The binder covers one face of a long helix in the chaperone-modulator protein CbpM from Pseudomonadota, along with the turn leading into that helix. This surface is mostly hydrophobic near the turn, while charged side chains flank its leucines farther along. Every structure and change in binding described here is computed by a model, not measured.

Target sequence: MIVLDEEEITLADLTRTCRVRTEWVMELVDEGVIEPRSHAGPQWRFSATSIVRIQKAQRLQSDLGVNVPGIALALQLLDRIDNLESRLRAASVRPELHDHDDD

Starting binder, a 79-residue minibinder: MSLEEIAEELLEALEEFIEILAKGSGLSPAAIREIAKKFSSVVSEFVSSDEFKSNESLKALYDEIEDALDMLEYYVKRL

Structure prediction before any mutation:
Amino acid sequence: MIVLDEEEITLADLTRTCRVRTEWVMELVDEGVIEPRSHAGPQWRFSATSIVRIQKAQRLQSDLGVNVPGIALALQLLDRIDNLESRLRAASVRPELHDHDDD
Amino acid sequence: MSLEEIAEELLEALEEFIEILAKGSGLSPAAIREIAKKFSSVVSEFVSSDEFKSNESLKALYDEIEDALDMLEYYVKRL
């Protein structure tokens, strides 16, 4: 899958690219899993990064057996954990003076 | 961003997850196990770090995080 460098894609492009139903994407929007930019009136436009998010949602549904509300909840928690893990690792391994020596 | 702030956010996320489990989240057992596994991994990394262990101001947070992790294990064992 080529990573699109464009800022926006349409709902039709998104559903075609990810091979998902429009109704399912709309459920994801309703639950806050993805957020349209929605600056063009009634036509939803999405960041190309939404493709990656939808693919992650598809994997969660397939691997973990969760419905769309469950996908939303799981992603919220997993995103928060990943963010905390990244910040913890940045704080722990950054080249600053530490009192501990592993040697 | 301080290590104290990260620890507080970790505790808050743990407590939120526990509340979700207590209320009946609709998450599948597989999803609960996956999320719990990631929480346990991050907590273990955090409490094992030298910066955390040497920081006296984090002891109360450390105790609360460990209590939350124990409660999380209670729910996971009942899946």
């Amino acid at each position: 899958m080529i990573v699109l460098d464009e800022e926006e894609i349409t709902l039709a492009d998104l559903t075609r690219t990810c091979r998902v139903r429009t109704e399912w994407v709309m459920e994801l929007v309703d639950e806050g899993v993805i957020e349209p930019r929605s600056h063009a009136g009634p036509q939803w436009r999405f960041s190309a990064t939404s493709i990656v998010r939808i693919q992650k949602a598809q994997r969660l549904q397939s691997d973990l057996g969760v419905n769309v509300p469950g996908i939303a909840l799981a992603l919220q928690l997993l995103d928060r954990i990943d963010n905390l893990e990244s910040r913890l690792r940045a704080a722990s391994v950054r080249p600053e003076l530490h009192d501990h020596d592993d040697d | 961003m301080s290590l104290e702030e990260i620890a507080e956010e970790l505790l808050e996320a743990l407590e939120e997850f526990i509340e979700i489990l207590a209320k009946g989240s609709g998450l599948s057992p597989a999803a609960i196990r996956e999320i719990a596994k990631k929480f346990s991994s991050v907590v273990s990394e955090f409490v094992s770090s030298d910066e955390f262990k040497s920081n006296e101001s984090l002891k109360a947070l450390y105790d609360e995080i460990e209590d939350a992790l124990d409660m999380l294990e209670y729910y996971v064992k009942r899946l």

Mutations are always in the binder, and the starting design is the first running best.

## Phe39Leu

Q: Phe39, in binder helix 2, rests against target Ile81. Is Phe39Leu positive, negative or null for affinity?

A: Negative, the model predicts. Leucine still reaches Ile81, but binder Glu45 no longer packs against target Arg89. The smaller side chain probably fills the space between the helices less well.

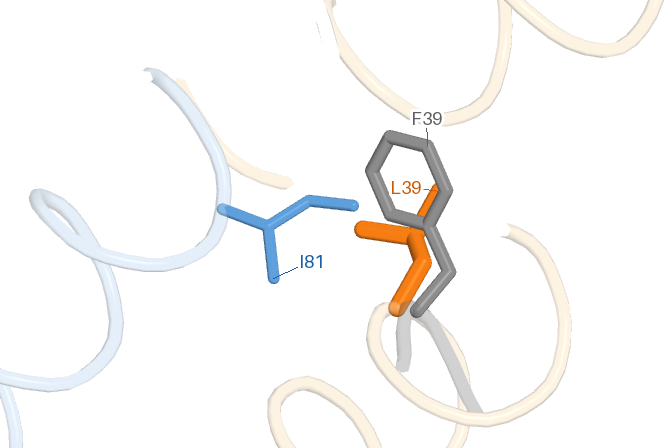
Phe39Leu beside target Ile81, with the old side chain gray, the new one orange and target residues blue. In every panel, a dashed line is a polar contact in that particular model; the text follows the consensus of the predictions, so the two can differ.

## Lys38Glu

Q: Lys38, in helix 2, lies against target Leu78 and Ile81 and forms a salt bridge with Asp82. How would Lys38Glu fare against the running best?

A: Likely on par, so lysine stays. Glutamate keeps both hydrophobic contacts but puts a negative charge near Asp82, and binder Ile6 loses target Leu88. The side chain's carbon stem may matter more than its charge.

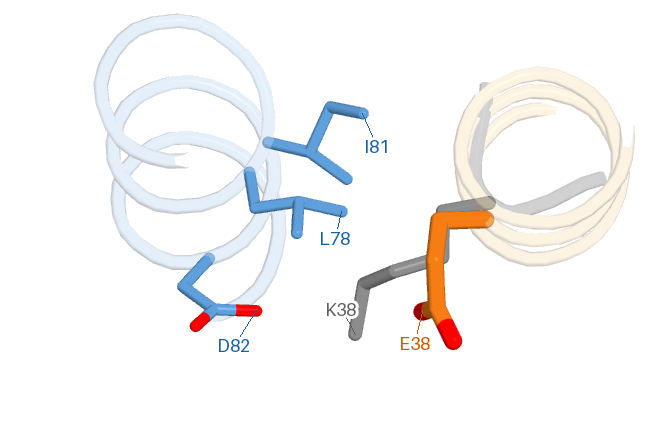
Lys38Glu with target Leu78, Ile81 and Asp82.

## Ile6Thr

Q: Ile6, early in helix 1, touches target Arg87 and Leu88. Is Ile6Thr worse at binding than the running best?

A: No, it is predicted to be equivalent, and is not kept. Threonine retains Leu88 and gives up Arg87, suggesting that this end of the interface tolerates a smaller, more polar residue.

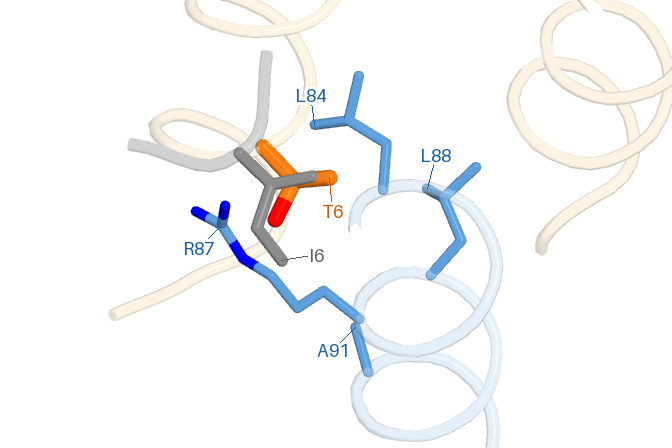
Ile6Thr with target Leu84, Arg87, Leu88 and Ala91.

## Leu10Met

Q: Leu10, in helix 1, sits against target Leu84. Is binding gained or reduced with Leu10Met?

A: Reduced, by prediction. Methionine only grazes Leu84, and packing is lost between binder Ile6 and target Leu88 and between binder Glu45 and target Arg89. Branched leucine seems to fit here better than a flexible, unbranched chain.

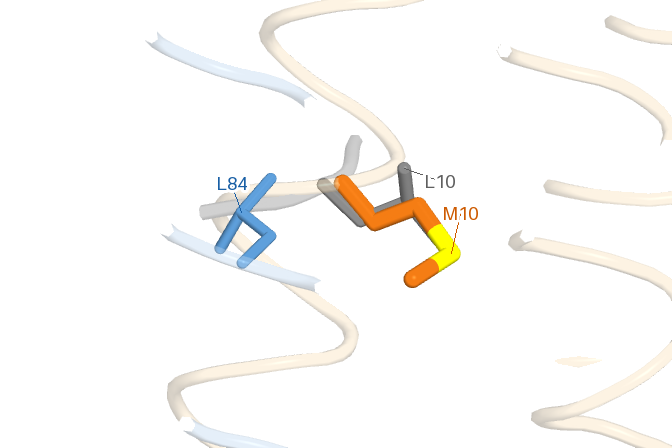
Leu10Met beside target Leu84.

## Glu9Thr

Q: Glu9, in helix 1, touches target Leu84 and pairs with the charge of Arg87. Does Glu9Thr compromise binding?

A: Yes, the model expects so. Threonine keeps Leu84 but cannot form the salt bridge, and binder Glu12 and Ala13 both lose their contacts with target Arg80. A long acidic side chain may help seat this helix along the two arginines.

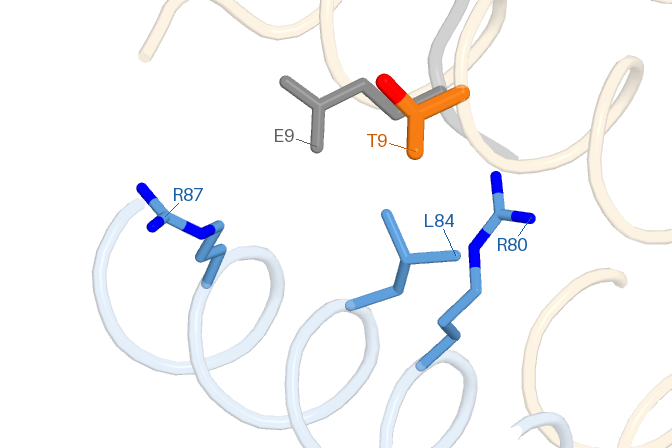
Glu9Thr with target Arg80, Leu84 and Arg87.

## Gly26Pro

Q: Gly26, in the loop between helices 1 and 2, has no consistent contact with the target. Is Gly26Pro positive, negative or null for affinity?

A: Strongly positive in the prediction, and this mutant becomes the running best. The proline ring settles against target Pro69, Gly70 and Leu73, while binder Leu27 now also reaches Ala74. Proline probably both covers exposed hydrophobic surface and stiffens the loop in a useful shape.

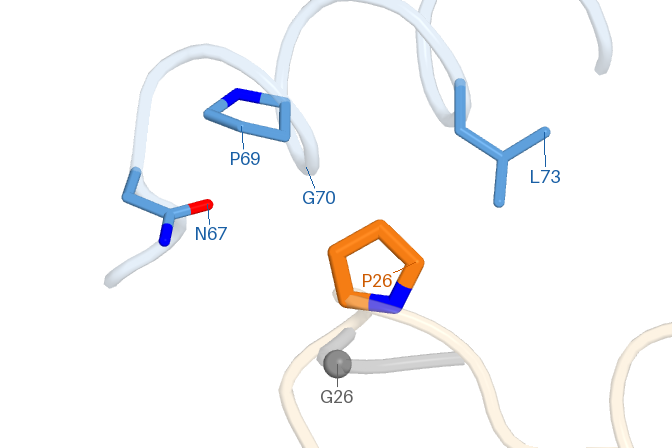
Gly26Pro with target Asn67, Pro69, Gly70 and Leu73.

## Glu51Asn

Q: Glu51, in helix 3, just brushes target Ser92. How would Glu51Asn compare with the running best?

A: Likely level with it, so glutamate stays. Asparagine forms a hydrogen bond to the backbone of target Ala91. At the rim of an interface, such a bond may merely replace one made with water.

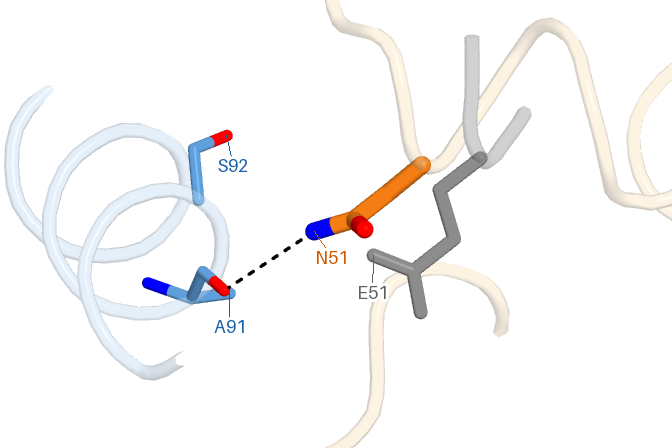
Glu51Asn with target Ala91 and Ser92.

## Phe39Val

Q: Phe39 in helix 2 still rests against target Ile81. Does Phe39Val bind worse than the running best?

A: Yes, far worse, as modelled. Valine still touches Ile81, and binder Glu9 picks up packing with target Leu84, so the contacts alone do not explain the drop. Together with the leucine mutant, it suggests that this position needs bulk. Valine also suits helices poorly.

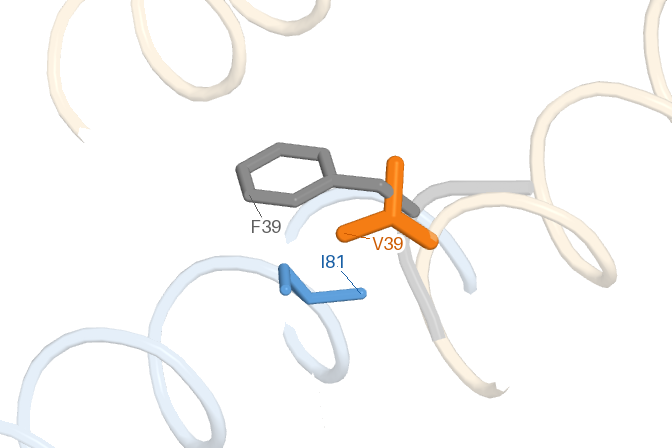
Phe39Val beside target Ile81.

## Ser28Thr

Q: Ser28, in the binder's loop, hydrogen-bonds to the backbone of target Leu64. Is binding gained or reduced with Ser28Thr?

A: Gained, the model predicts, and Gly26Pro/Ser28Thr becomes the running best. Threonine keeps the hydrogen bond and also nestles against target Gly65 and Val66. Its extra methyl group likely adds packing without sacrificing the hydroxyl.

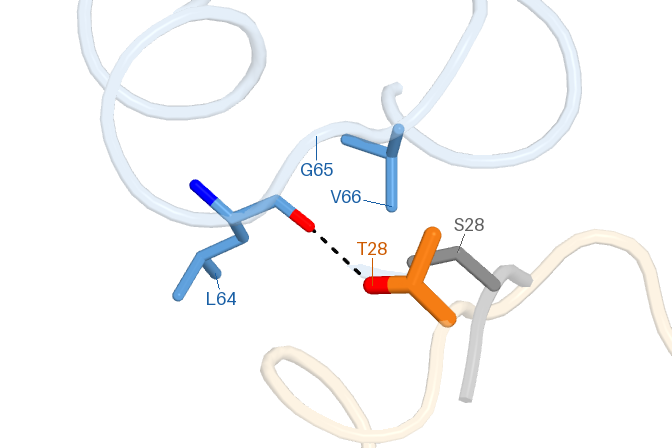
Ser28Thr with target Leu64, Gly65 and Val66.

## Leu27Gly

Q: Leu27, in the same loop, lies against target Gly70, Leu73 and Ala74. Does Leu27Gly compromise binding?

A: Yes, severely, by prediction. The model cannot place this mutant on the target reliably, so its contacts are uncertain. Removing the side chain presumably takes away a hydrophobic anchor and loosens the loop.

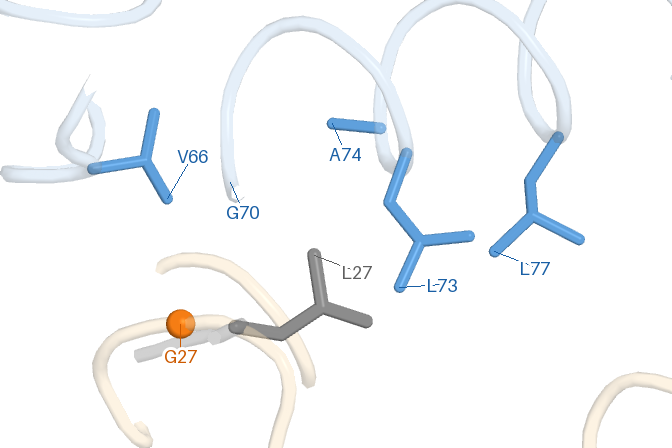
Leu27Gly laid onto the earlier design's pose, with target Val66, Gly70, Leu73, Ala74 and Leu77.

## Val42Arg

Q: Val42, in helix 2, sits against target Glu85. Is Val42Arg positive, negative or null for affinity?

A: Strongly negative, the model predicts. Arginine touches target Ile81 and Glu85 and forms a salt bridge with the latter, but binder Glu45 loses its bridge to target Arg89. One ion pair is traded for another, and the long, charged side chain may crowd a spot suited to a compact one.

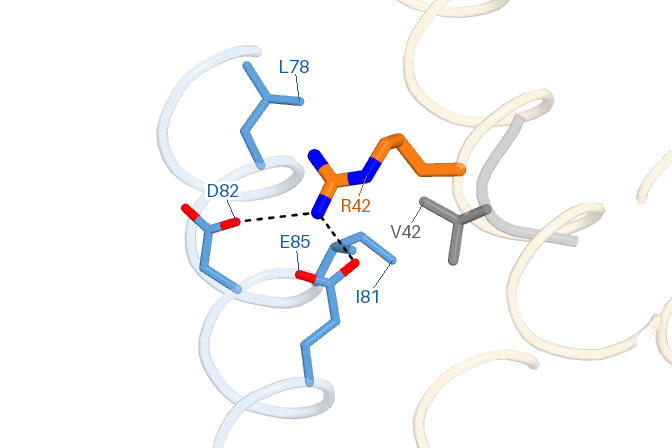
Val42Arg with target Leu78, Ile81, Asp82 and Glu85, the old binder laid onto the new pose.

## Glu45Ile

Q: Glu45, in helix 2, touches target Leu88, forms a salt bridge with Arg89 and sits near the like-charged Glu85. How would Glu45Ile fare against the running best?

A: Likely about the same, and it is not adopted. Isoleucine packs against all three residues. Losing an attraction and a repulsion together may leave the balance unchanged.

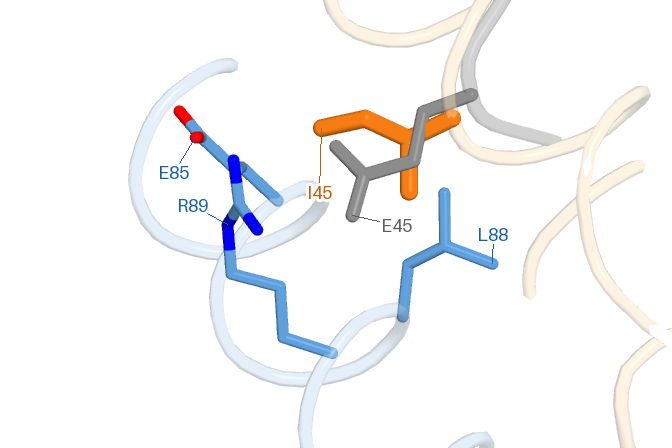
Glu45Ile with target Glu85, Leu88 and Arg89.

## Asp50Pro

Q: Asp50, at the start of helix 3, makes no lasting contact with the target. Is Asp50Pro worse at binding than the running best?

A: No, it is computed to be equivalent, and aspartate stays. Proline makes no lasting contact either. It is often tolerated in a helix's first turn, which may explain why it costs nothing here.

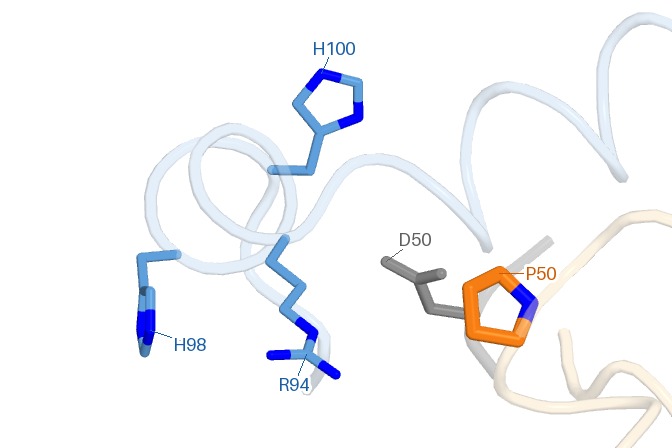
Asp50Pro with target Arg94, His98 and His100.

## Lys38Glu with the altered loop

Q: With Pro26 and Thr28 in the binder, Lys38 still meets target Leu78, Ile81 and Asp82. Is binding now gained or reduced with Lys38Glu?

A: Neither; predicted binding is unchanged, and lysine again stays. Glutamate preserves the packing against Leu78 and Ile81 despite facing Asp82. The repeat supports the idea that this salt bridge contributes little.

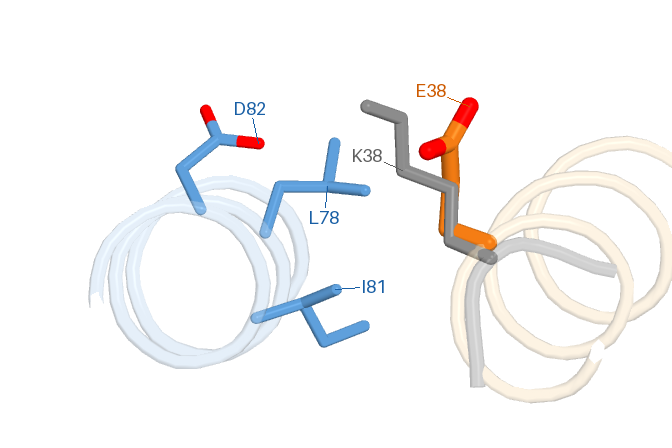
Lys38Glu with target Leu78, Ile81 and Asp82.

## Leu27Ile

Q: Loop residue Leu27 covers target Gly70, Leu73 and Ala74. Does its isomer, in Leu27Ile, compromise binding?

A: Yes, heavily, in the model. Isoleucine keeps Gly70 and Leu73 but trades Ala74 for target Val66. It is about as hydrophobic as leucine, so shape is the likely cause: branching closer to the backbone may prevent the same snug fit.

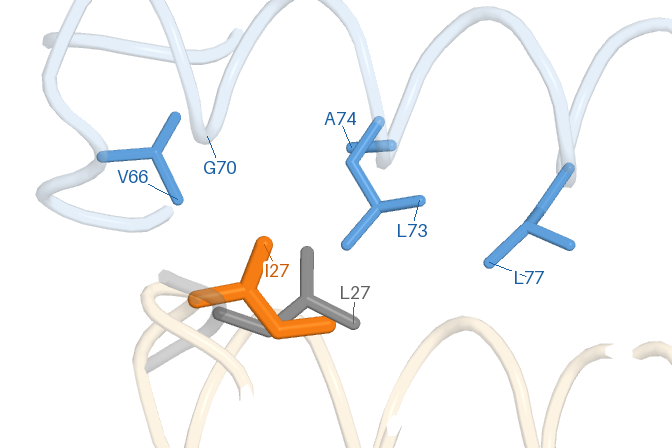
Leu27Ile with target Val66, Gly70, Leu73, Ala74 and Leu77.

## Leu27Arg

Q: Leu27 still occupies the patch formed by target Gly70, Leu73 and Ala74. Is Leu27Arg positive, negative or null for affinity?

A: Strongly negative, by prediction. The binder shifts, and Arg27 leaves the patch, making a backbone-to-backbone hydrogen bond with target Asp63. Binder Thr28 and Ala31 also meet Asp63, and Ile20 reaches target Ala74, but Pro26 loses all its packing. The nonpolar patch probably cannot accommodate a charge, so the loop is displaced.

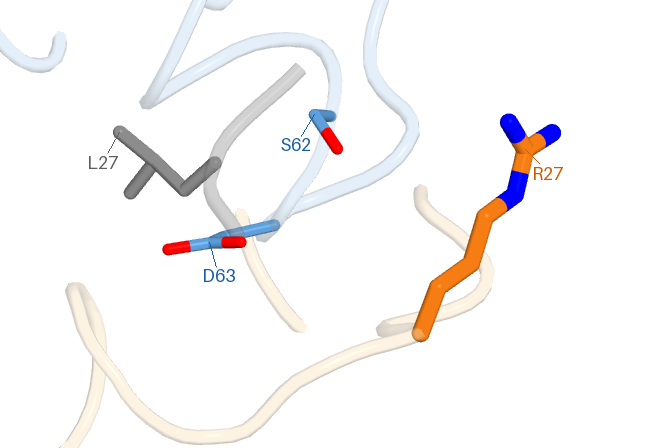
Leu27Arg with target Ser62 and Asp63, the old binder laid onto the new pose.

## Thr28Val

Q: Thr28, in the loop, hydrogen-bonds to the backbone of target Leu64 and lies against Gly65 and Val66. How would Thr28Val compare with the running best?

A: Likely far worse. Valine has a similar shape but no hydroxyl, so the hydrogen bond disappears. It only skims those three residues, and binder Ala30 loses Leu64 too. Since serine and threonine both make the bond, the hydroxyl appears to pin the loop where a methyl can then help.

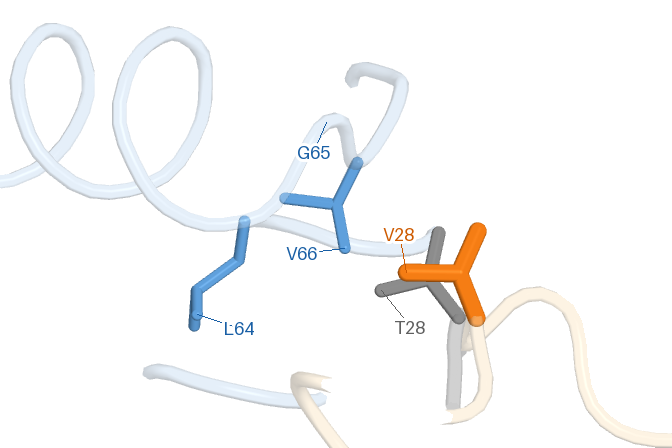
Thr28Val with target Leu64, Gly65 and Val66.

## Glu12Gln

Q: Glu12, in helix 1, forms a salt bridge with target Arg80. Is Glu12Gln worse at binding than the running best?

A: No, the two are predicted to be equivalent, and glutamate stays. Glutamine hardly reaches Arg80, and binder Leu27 loses its contact with target Gly70. Binder Glu16 also pairs with Arg80, which may make this bridge dispensable.

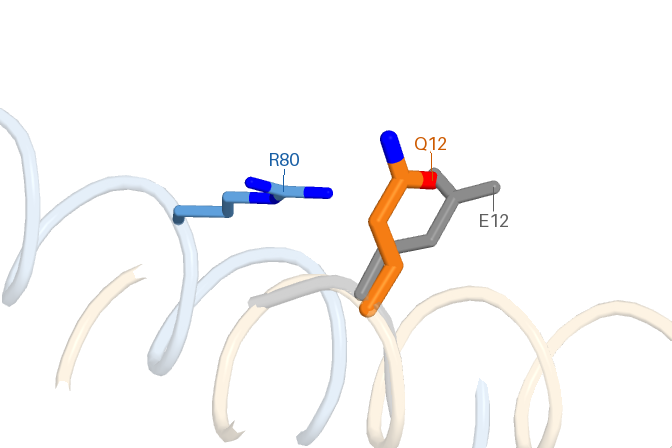
Glu12Gln beside target Arg80.

## The resulting design

The best design overall is Gly26Pro/Ser28Thr, predicted to bind far better than the start, with a confidently modelled interface.

Final sequence: MSLEEIAEELLEALEEFIEILAKGSPLTPAAIREIAKKFSSVVSEFVSSDEFKSNESLKALYDEIEDALDMLEYYVKRL

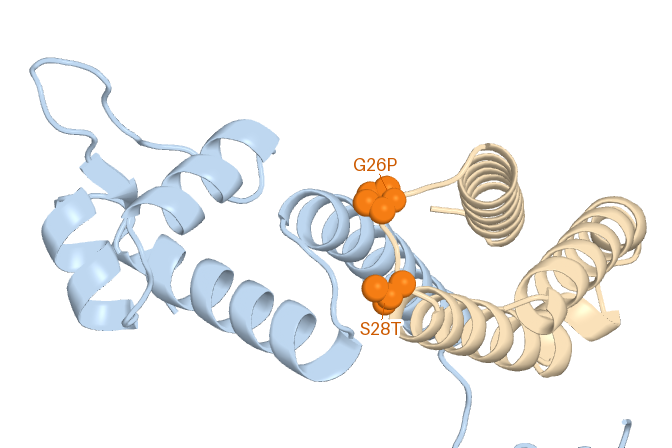
The final complex, with the target pale blue, the binder pale orange and the side chains that differ from the start as orange spheres.

## What this target wants

The predictions favor a binder loop closely fitted to the start of the target's long helix and the turn before it. That means rigid proline at binder position 26 against target Pro69, Gly70 and Leu73, and leucine at 27, where glycine, isoleucine and arginine are all very costly. At 28, threonine supplies a hydroxyl for the backbone of target Leu64 along with a methyl for packing.

Along the binder's helices, the predictions favor bulky phenylalanine at 39 against target Ile81, leucine at 10 against Leu84, compact valine at 42 beside Glu85, and glutamate at 9 facing Arg87. Binder positions 6, 12, 38, 45, 50 and 51 tolerate the mutations tried, so several salt bridges appear optional. They argue against shrinking the hydrophobic anchors, removing the hydroxyl at 28 or placing arginine at 27 or 42, even where it makes a new polar contact.